How does a small protein hold on to a surface that is mostly greasy side chains, yet has a strand edge whose backbone needs hydrogen-bond partners? That is the problem at this site on a bacterial thioesterase domain-containing protein, and the candidate is a 63-residue minibinder. Every structure here is computed, and every outcome is inferred from those structures, with nothing measured.

Target sequence: MQAKTDHDVYELPVSLTEADIDELDHVNNTVYLRWVQEAAIAHWRHTASVRQQAEIVWVVLRHEIDYKRPARLGDDVKARTWVGTATTHAFDRHTEIRRAADDRLLARARTVWCPIDLETGRPMKVDDDVRRRFSVSEAPRTSP

Starting binder: RRIVRANVYRLADDFLLLEVTFDDGSIRPYSLLMPPGAKNDERVVRDVIRQFLGEEAPPKFKN

A model of the two together, with the target as the first chain:
């Protein structure tokens, strides 16, 4: 058995209700994005310091999501998320949406988050403390 | 292109959706995770509009 991950992996259950189901008895694709965002939010609130949470606004710049298997009403669904790399001004976050009963992958997402300094309203550097708390990998050179 | 509308929807206590509509009909969404307390929402949204779009536009909060 190999201990593998160098990242801080956060996992949480996500809600699925009848309002999330389309006419084909499948979860609407937009619901997966809600789960991705909920996972990122929960991870941030759990792991960041109180000061960091008070001083930083995060803006989503991009979502990429691959739908692998449908979720259905009655499934227990969980999200598993981590930050893979961080550039000077962005987190490159990965999220897996999985069925809890068998750990099958339902969707996989990549989300780019940009931190804004609340006081100045400008993009801020992802500092070393935030990088350590989220166990991020060193990003490739940032293109100018 | 120019902004014709900047609508803000509160999706949760600290999570906003900013929907910016341009005069060419295109729409640019921004999802914002806010600090707790929600006391600076309008200023932050104006800052995001200025920073990422280079314009000043008054947001309209939809409740």
């Amino acid at each position: 058995m190999q201990a593998k991950t160098d990242h801080d992996v956060y996992e949480l259950p996500v809600s699925l209700t009848e309002a999330d189901i389309d006419e084909l008895d499948h979860v609407n694709n937009t619901v997966y994005l809600r789960w991705v965002q909920e996972a990122a939010i929960a991870h941030w609130r759990h792991t960041a310091s109180v000061r960091q949470q008070a001083e930083i606004v995060w803006v989503v710049l991009r979502h990429e999501i691959d739908y692998k298997r449908p979720a259905r009403l009655g499934d227990d669904v969980k999200a598993r998320t981590w930050v893979g790399t961080a550039t000077t001004h962005a987190f490159d976050r990965h999220t897996e949406i999985r069925r809890a009963a068998d750990d099958r992958l339902l969707a996989r997402a990549r989300t780019v988050w940009c931190p804004i300094d609340l006081e100045t309203g400008r993009p801020m550097k992802v500092d070393d403390d935030v990088r350590r708390r989220f166990s991020v990998s060193e990003a490739p050179r940032t293109s100018p | 292109r120019r902004i014709v509308r900047a609508n803000v929807y509160r999706l949760a206590d600290d999570f906003l959706l900013l929907e910016v509509t341009f005069d060419d009909g295109s729409i640019r969404p921004y999802s914002l995770l806010m600090p707790p307390g929600a006391k600076n929402d309008e200023r932050v949204v104006r800052d995001v509009i200025r920073q990422f779009l280079g314009e000043e536009a008054p947001p309209k909060f939809k409740n």

At the start, the binder's third strand pairs with the target's backbone at Trp58 and Val60, while its helix lies over the target's Val57, Val59 and a neighbouring loop. Each variant makes one change to the binder and is compared with the running best, initially this starting design.

## Position 43, isoleucine

The binder's Arg43, in the helix, hydrogen-bonds to the backbone of the target's Leu118. What happens with isoleucine in place of Arg43? The variant is predicted to bind far more weakly, and the model cannot place it reliably. Isoleucine's side chain has no hydrogen-bond donor, so a tether to the target's loop is probably lost.

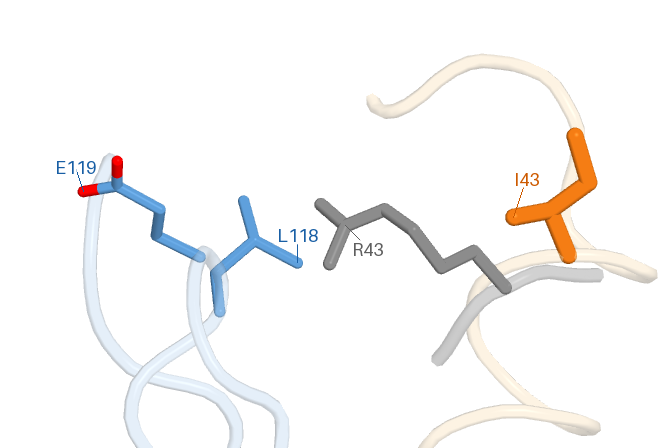
Isoleucine (orange) in place of Arg43 (gray), beside the target's Leu118 and Glu119 (blue). The close-ups each come from a single predicted structure, whose polar contacts are dashed; the text counts only contacts that most of the models share.

## Position 33, valine

On the binder's third strand, Leu33 rests against the target's Ile41, Trp44 and Trp58, and pairs with the Trp58 backbone. Valine generally suits strands, so how does valine in place of Leu33 fare? The modelled interaction gets weaker. No dependable bound arrangement emerges, perhaps because valine is too short to fill this hydrophobic patch.

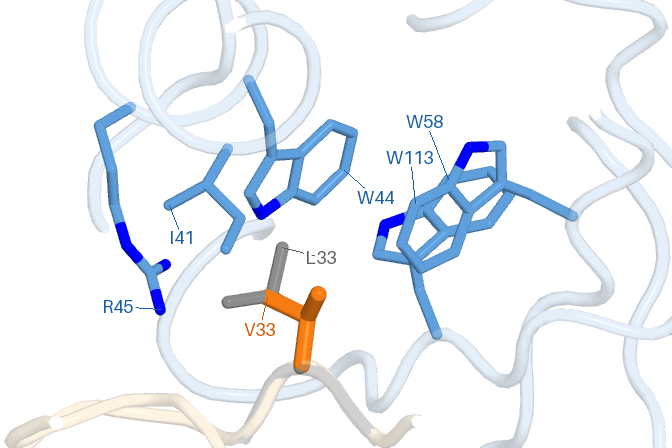
Valine in place of Leu33, with the target's Ile41, Trp44 and Trp58.

## Position 36, histidine

Pro36, in a binder loop, touches the target's Gln53. What does histidine in place of Pro36 do? It is predicted to impair binding, although His36 makes a backbone hydrogen bond with Gln53. Proline's ring restricts the backbone, and that stiffness may be worth more than the added bond.

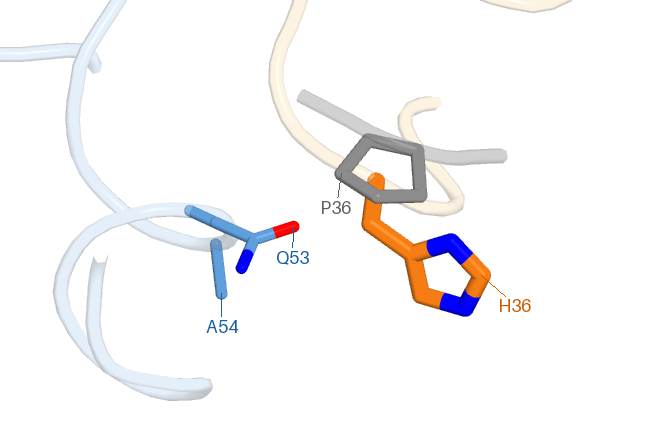
Histidine in place of Pro36, near the target's Gln53 and Ala54.

## Position 30, phenylalanine

Tyr30, on the binder's third strand, lies against the target's Val59. Does phenylalanine in place of Tyr30, which removes only a hydroxyl, matter? This variant is predicted to bind much more tightly and becomes the running best. The ring still meets Val59, and the binder's Phe52 gains contact with the target's Cys114. A hydroxyl is costly to bury without a partner, so its removal may let these nonpolar surfaces settle together.

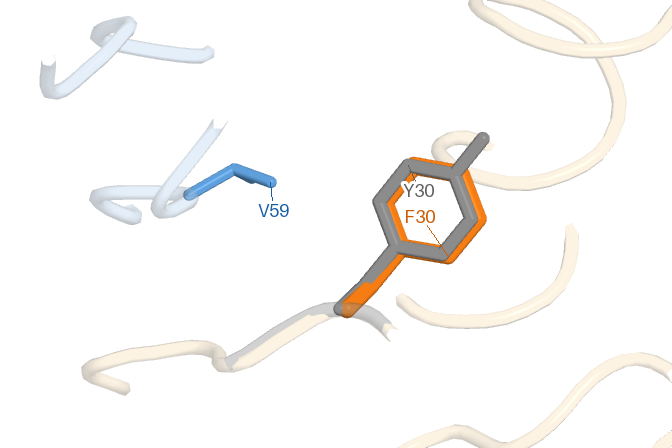
Phenylalanine in place of Tyr30, beside the target's Val59.

## Position 33, phenylalanine

The binder's Leu33 sits among the target's Ile41, Trp44 and Trp58. How do these neighbours receive phenylalanine in place of Leu33? By the model, the variant is far less likely to bind. Phe33 keeps those contacts and the backbone bond, and the binder's Pro35 even gains the target's Ile56. The contacts do not explain the result, though the ring may fit awkwardly.

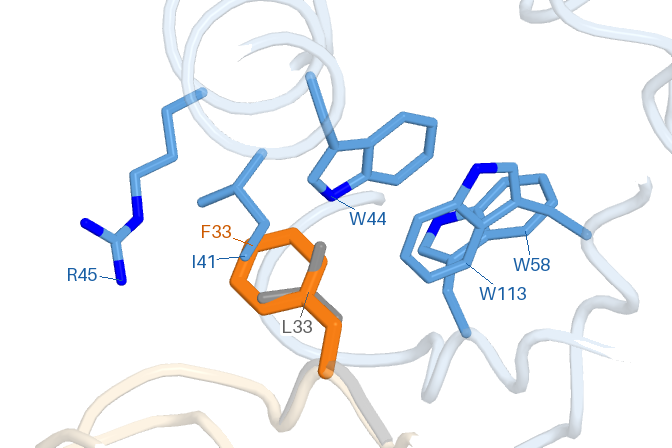
Phenylalanine in place of Leu33, among the target's Ile41, Trp44 and Trp58.

## Position 14, tyrosine

From a binder loop, Asp14 forms a salt bridge with the target's Arg45. What follows from tyrosine in place of Asp14? Predicted binding is weaker. Tyr14 lies against Arg45, but a neutral ring apparently does not make up for the lost attraction between opposite charges.

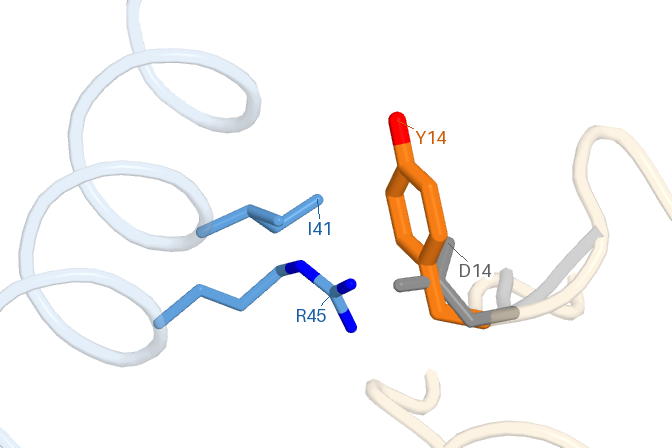
Tyrosine in place of Asp14, with the target's Ile41 and Arg45.

## Position 35, glutamine

The binder's loop residue Pro35 nestles against the target's Ala54 and Val57. What about glutamine in place of Pro35? The change is predicted to impair binding severely, leaving the binder's position uncertain. A flexible, polar side chain probably sacrifices both the loop's shape and a compact nonpolar contact.

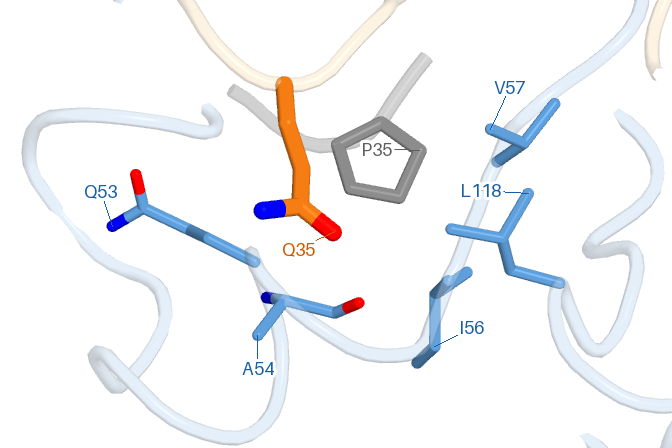
Glutamine in place of Pro35, near the target's Ala54, Val57 and Leu118.

## Position 36, histidine alongside Phe30

In the running best, which carries Phe30, Pro36 touches the target's Arg45 as well as Gln53. How does histidine in place of Pro36 fare in this setting? The modelled interaction gets much weaker. His36 only grazes Gln53 and does not contact Arg45. Both histidine variants suggest that proline helps hold this loop against the target.

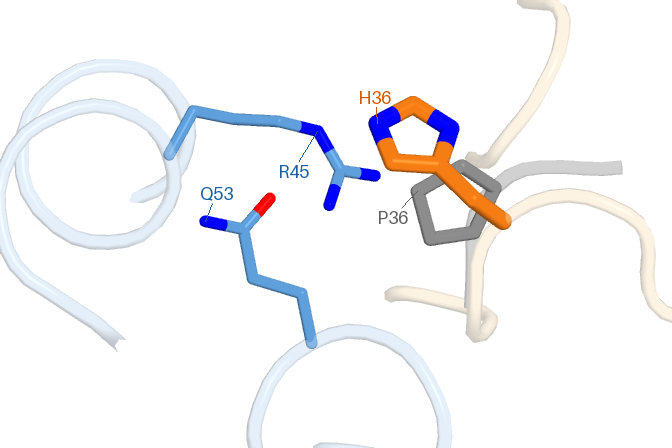
Histidine in place of Pro36, with the target's Arg45 and Gln53.

## Position 40, glutamate

Asn40, in a binder loop, has no consistent contact with the target at this stage. Does glutamate in place of Asn40 make a difference? The variant is predicted to bind far more weakly. Glu40 merely brushes the target's Leu118, which explains little. A charge near that nonpolar side chain, or an altered loop shape, could be responsible.

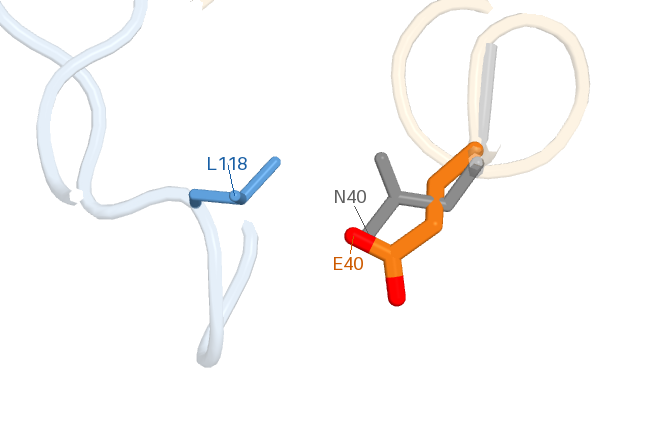
Glutamate in place of Asn40, near the target's Leu118.

## Position 15, leucine

On the binder's second strand, Phe15 contacts the target's Gln37 and Ile41. What comes of leucine in place of Phe15? It is predicted to improve binding, and joins Phe30 in the running best. Leu15 keeps Ile41 and gives up Gln37. The smaller side chain may sit more comfortably against the target's helix, despite touching less of it.

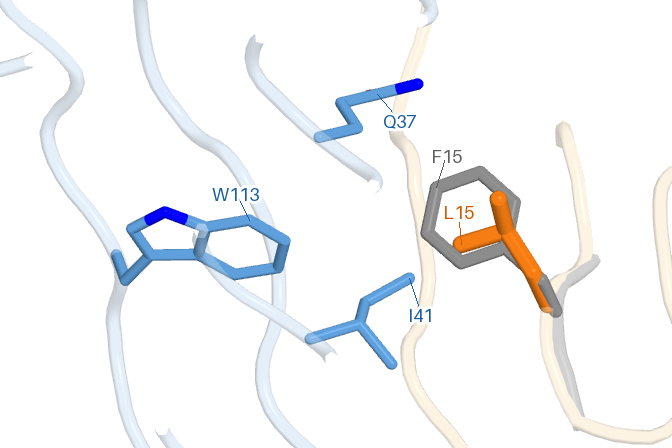
Leucine in place of Phe15, with the target's Gln37, Ile41 and Trp113.

## Position 44, isoleucine

Val44, in the binder's helix, meets the target's Val57. What does the extra carbon of isoleucine in place of Val44 bring? By the model, binding becomes less likely. Yet Ile44 reaches the target's Leu118 as well as Val57, and the binder's Pro35 gains the target's Ile56. These gains do not account for the outcome; possibly the added bulk nudges the helix.

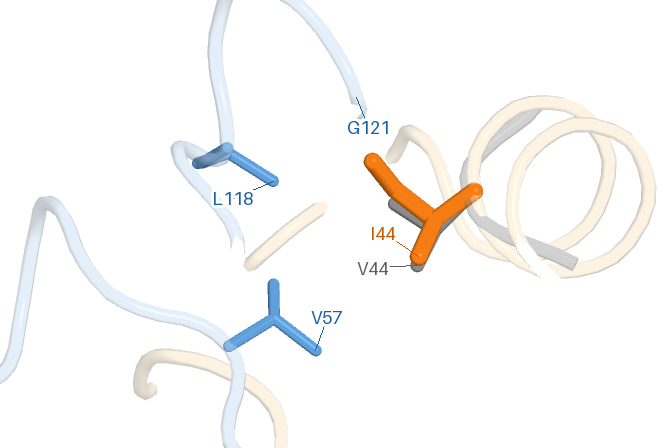
Isoleucine in place of Val44, near the target's Val57, Leu118 and Gly121.

## Position 32, isoleucine

Leu32, on the binder's third strand, only skims the target's Val57, Trp58 and Val59. Can the model tell isoleucine in place of Leu32 from its isomer? The modelled interaction gets stronger, so Ile32 is carried forward with Phe30 and Leu15. Its contacts remain just as light, and the binder's Pro35 loses the target's Leu118, so contacts offer no explanation. Isoleucine branches close to the backbone, which may steady the pairing strand.

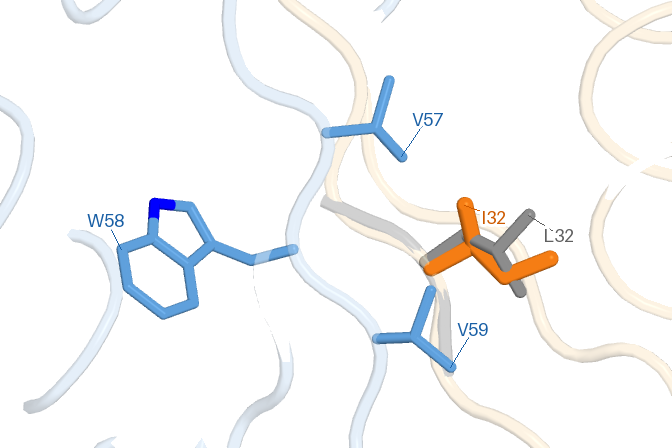
Isoleucine in place of Leu32, along the target's Val57, Trp58 and Val59.

## Position 43, valine

The binder's Arg43 still hydrogen-bonds to the backbone of the target's Leu118. How does this running best respond to valine in place of Arg43? It is predicted to bind more weakly. Val43 finds no lasting partner, and the binder's Gln51 loses the target's Arg122. As with isoleucine, the likely cause is a side chain that lacks arginine's reach and hydrogen bonding.

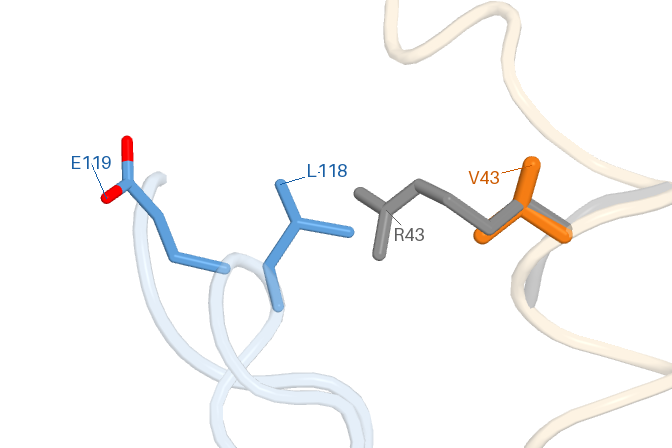
Valine in place of Arg43, with the target's Leu118 and Glu119.

## Position 48, threonine

From the binder's helix, Val48 presses on the target's Val59. What happens with threonine in place of Val48, a similar shape bearing a hydroxyl? The change is predicted to impair binding. Thr48 scarcely reaches Val59, and although the binder's Ile32 now rests on that residue, its Gln51 loses the target's Arg122. A polar group seems poorly suited to covering Val59.

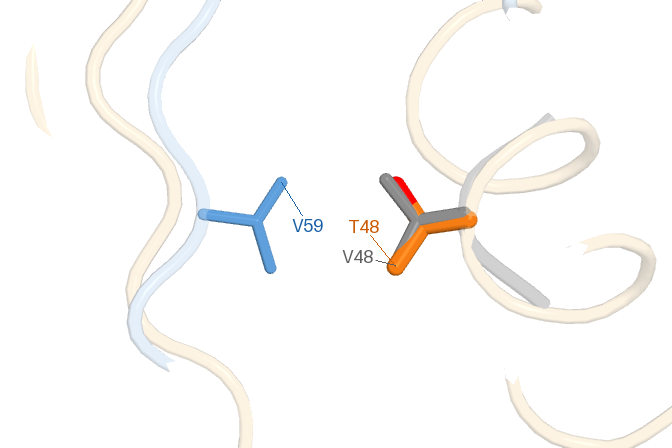
Threonine in place of Val48, beside the target's Val59.

## Position 32, tyrosine

The binder's Ile32 makes only glancing contact with the target's Val57, Trp58 and Val59. What does the much larger tyrosine in place of Ile32 do? The variant is far less likely to bind, by the model, which finds no convincing placement for it. Light contact need not mean spare room, and the ring may obstruct the strand pairing.

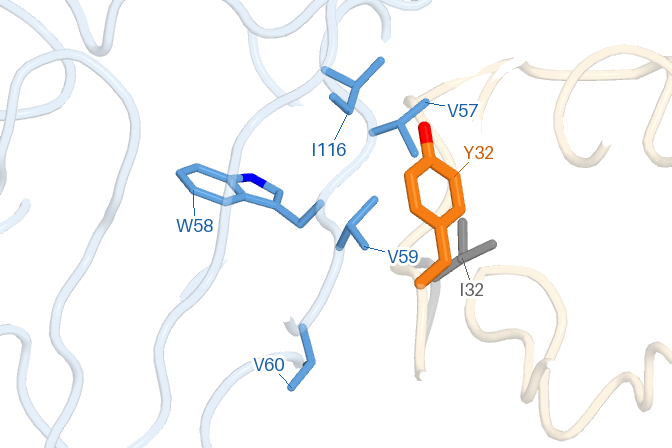
Tyrosine in place of Ile32, laid onto the earlier design's pose, with the target's Val57, Trp58 and Val59.

## Position 30, valine

The binder's Phe30 covers the target's Val59. How does valine in place of Phe30, also nonpolar but smaller, compare? The modelled interaction gets weaker. Val30 only brushes the target's Val59 and Val60. Taken with tyrosine, this suggests that the position needs both reach and a nonpolar tip.

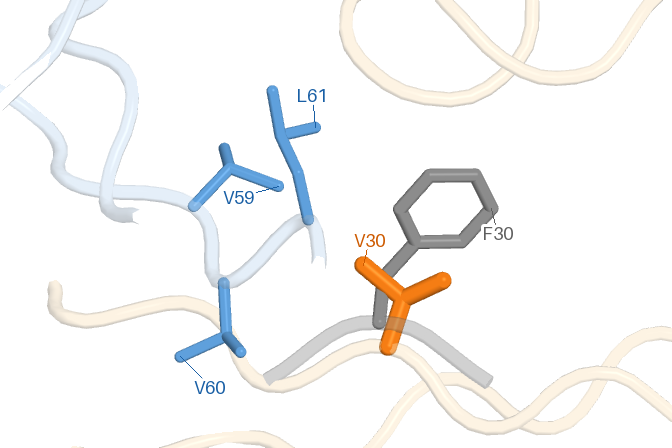
Valine in place of Phe30, near the target's Val59, Val60 and Leu61.

## What this target wants

The best design overall has leucine in place of Phe15, phenylalanine in place of Tyr30 and isoleucine in place of Leu32. It is predicted to bind far more tightly than the start, and its interface is modelled with confidence.

Final binder: RRIVRANVYRLADDLLLLEVTFDDGSIRPFSILMPPGAKNDERVVRDVIRQFLGEEAPPKFKN

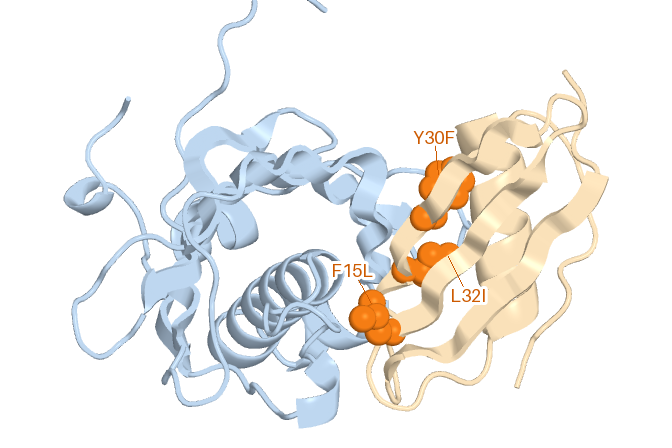
The whole final complex, with the target pale blue, the binder pale orange and the side chains that differ from the start as orange spheres.

The predictions favor a paired strand surrounded by closely fitted nonpolar side chains. The binder's Ser31 and Leu33 bond to the backbone of the target's Val60 and Trp58, respectively, with Ser31 also bonding to the target's Gln37. The binder's Phe30, Val48 and Phe52 cover the target's Val59. Among the residues tried, the model prefers leucine at binder positions 15 and 33, isoleucine at 32 and valine at 44.

Around this core, the predictions favor the binder's prolines at 35 and 36, neutral Asn40, Asp14 opposite the target's Arg45, and Arg43 reaching the target's loop backbone. They argue against hydroxyls at binder positions 30 and 48, shortened side chains at 30, 33 and 43, and extra bulk at 15, 32, 33 and 44, even when that bulk adds contacts.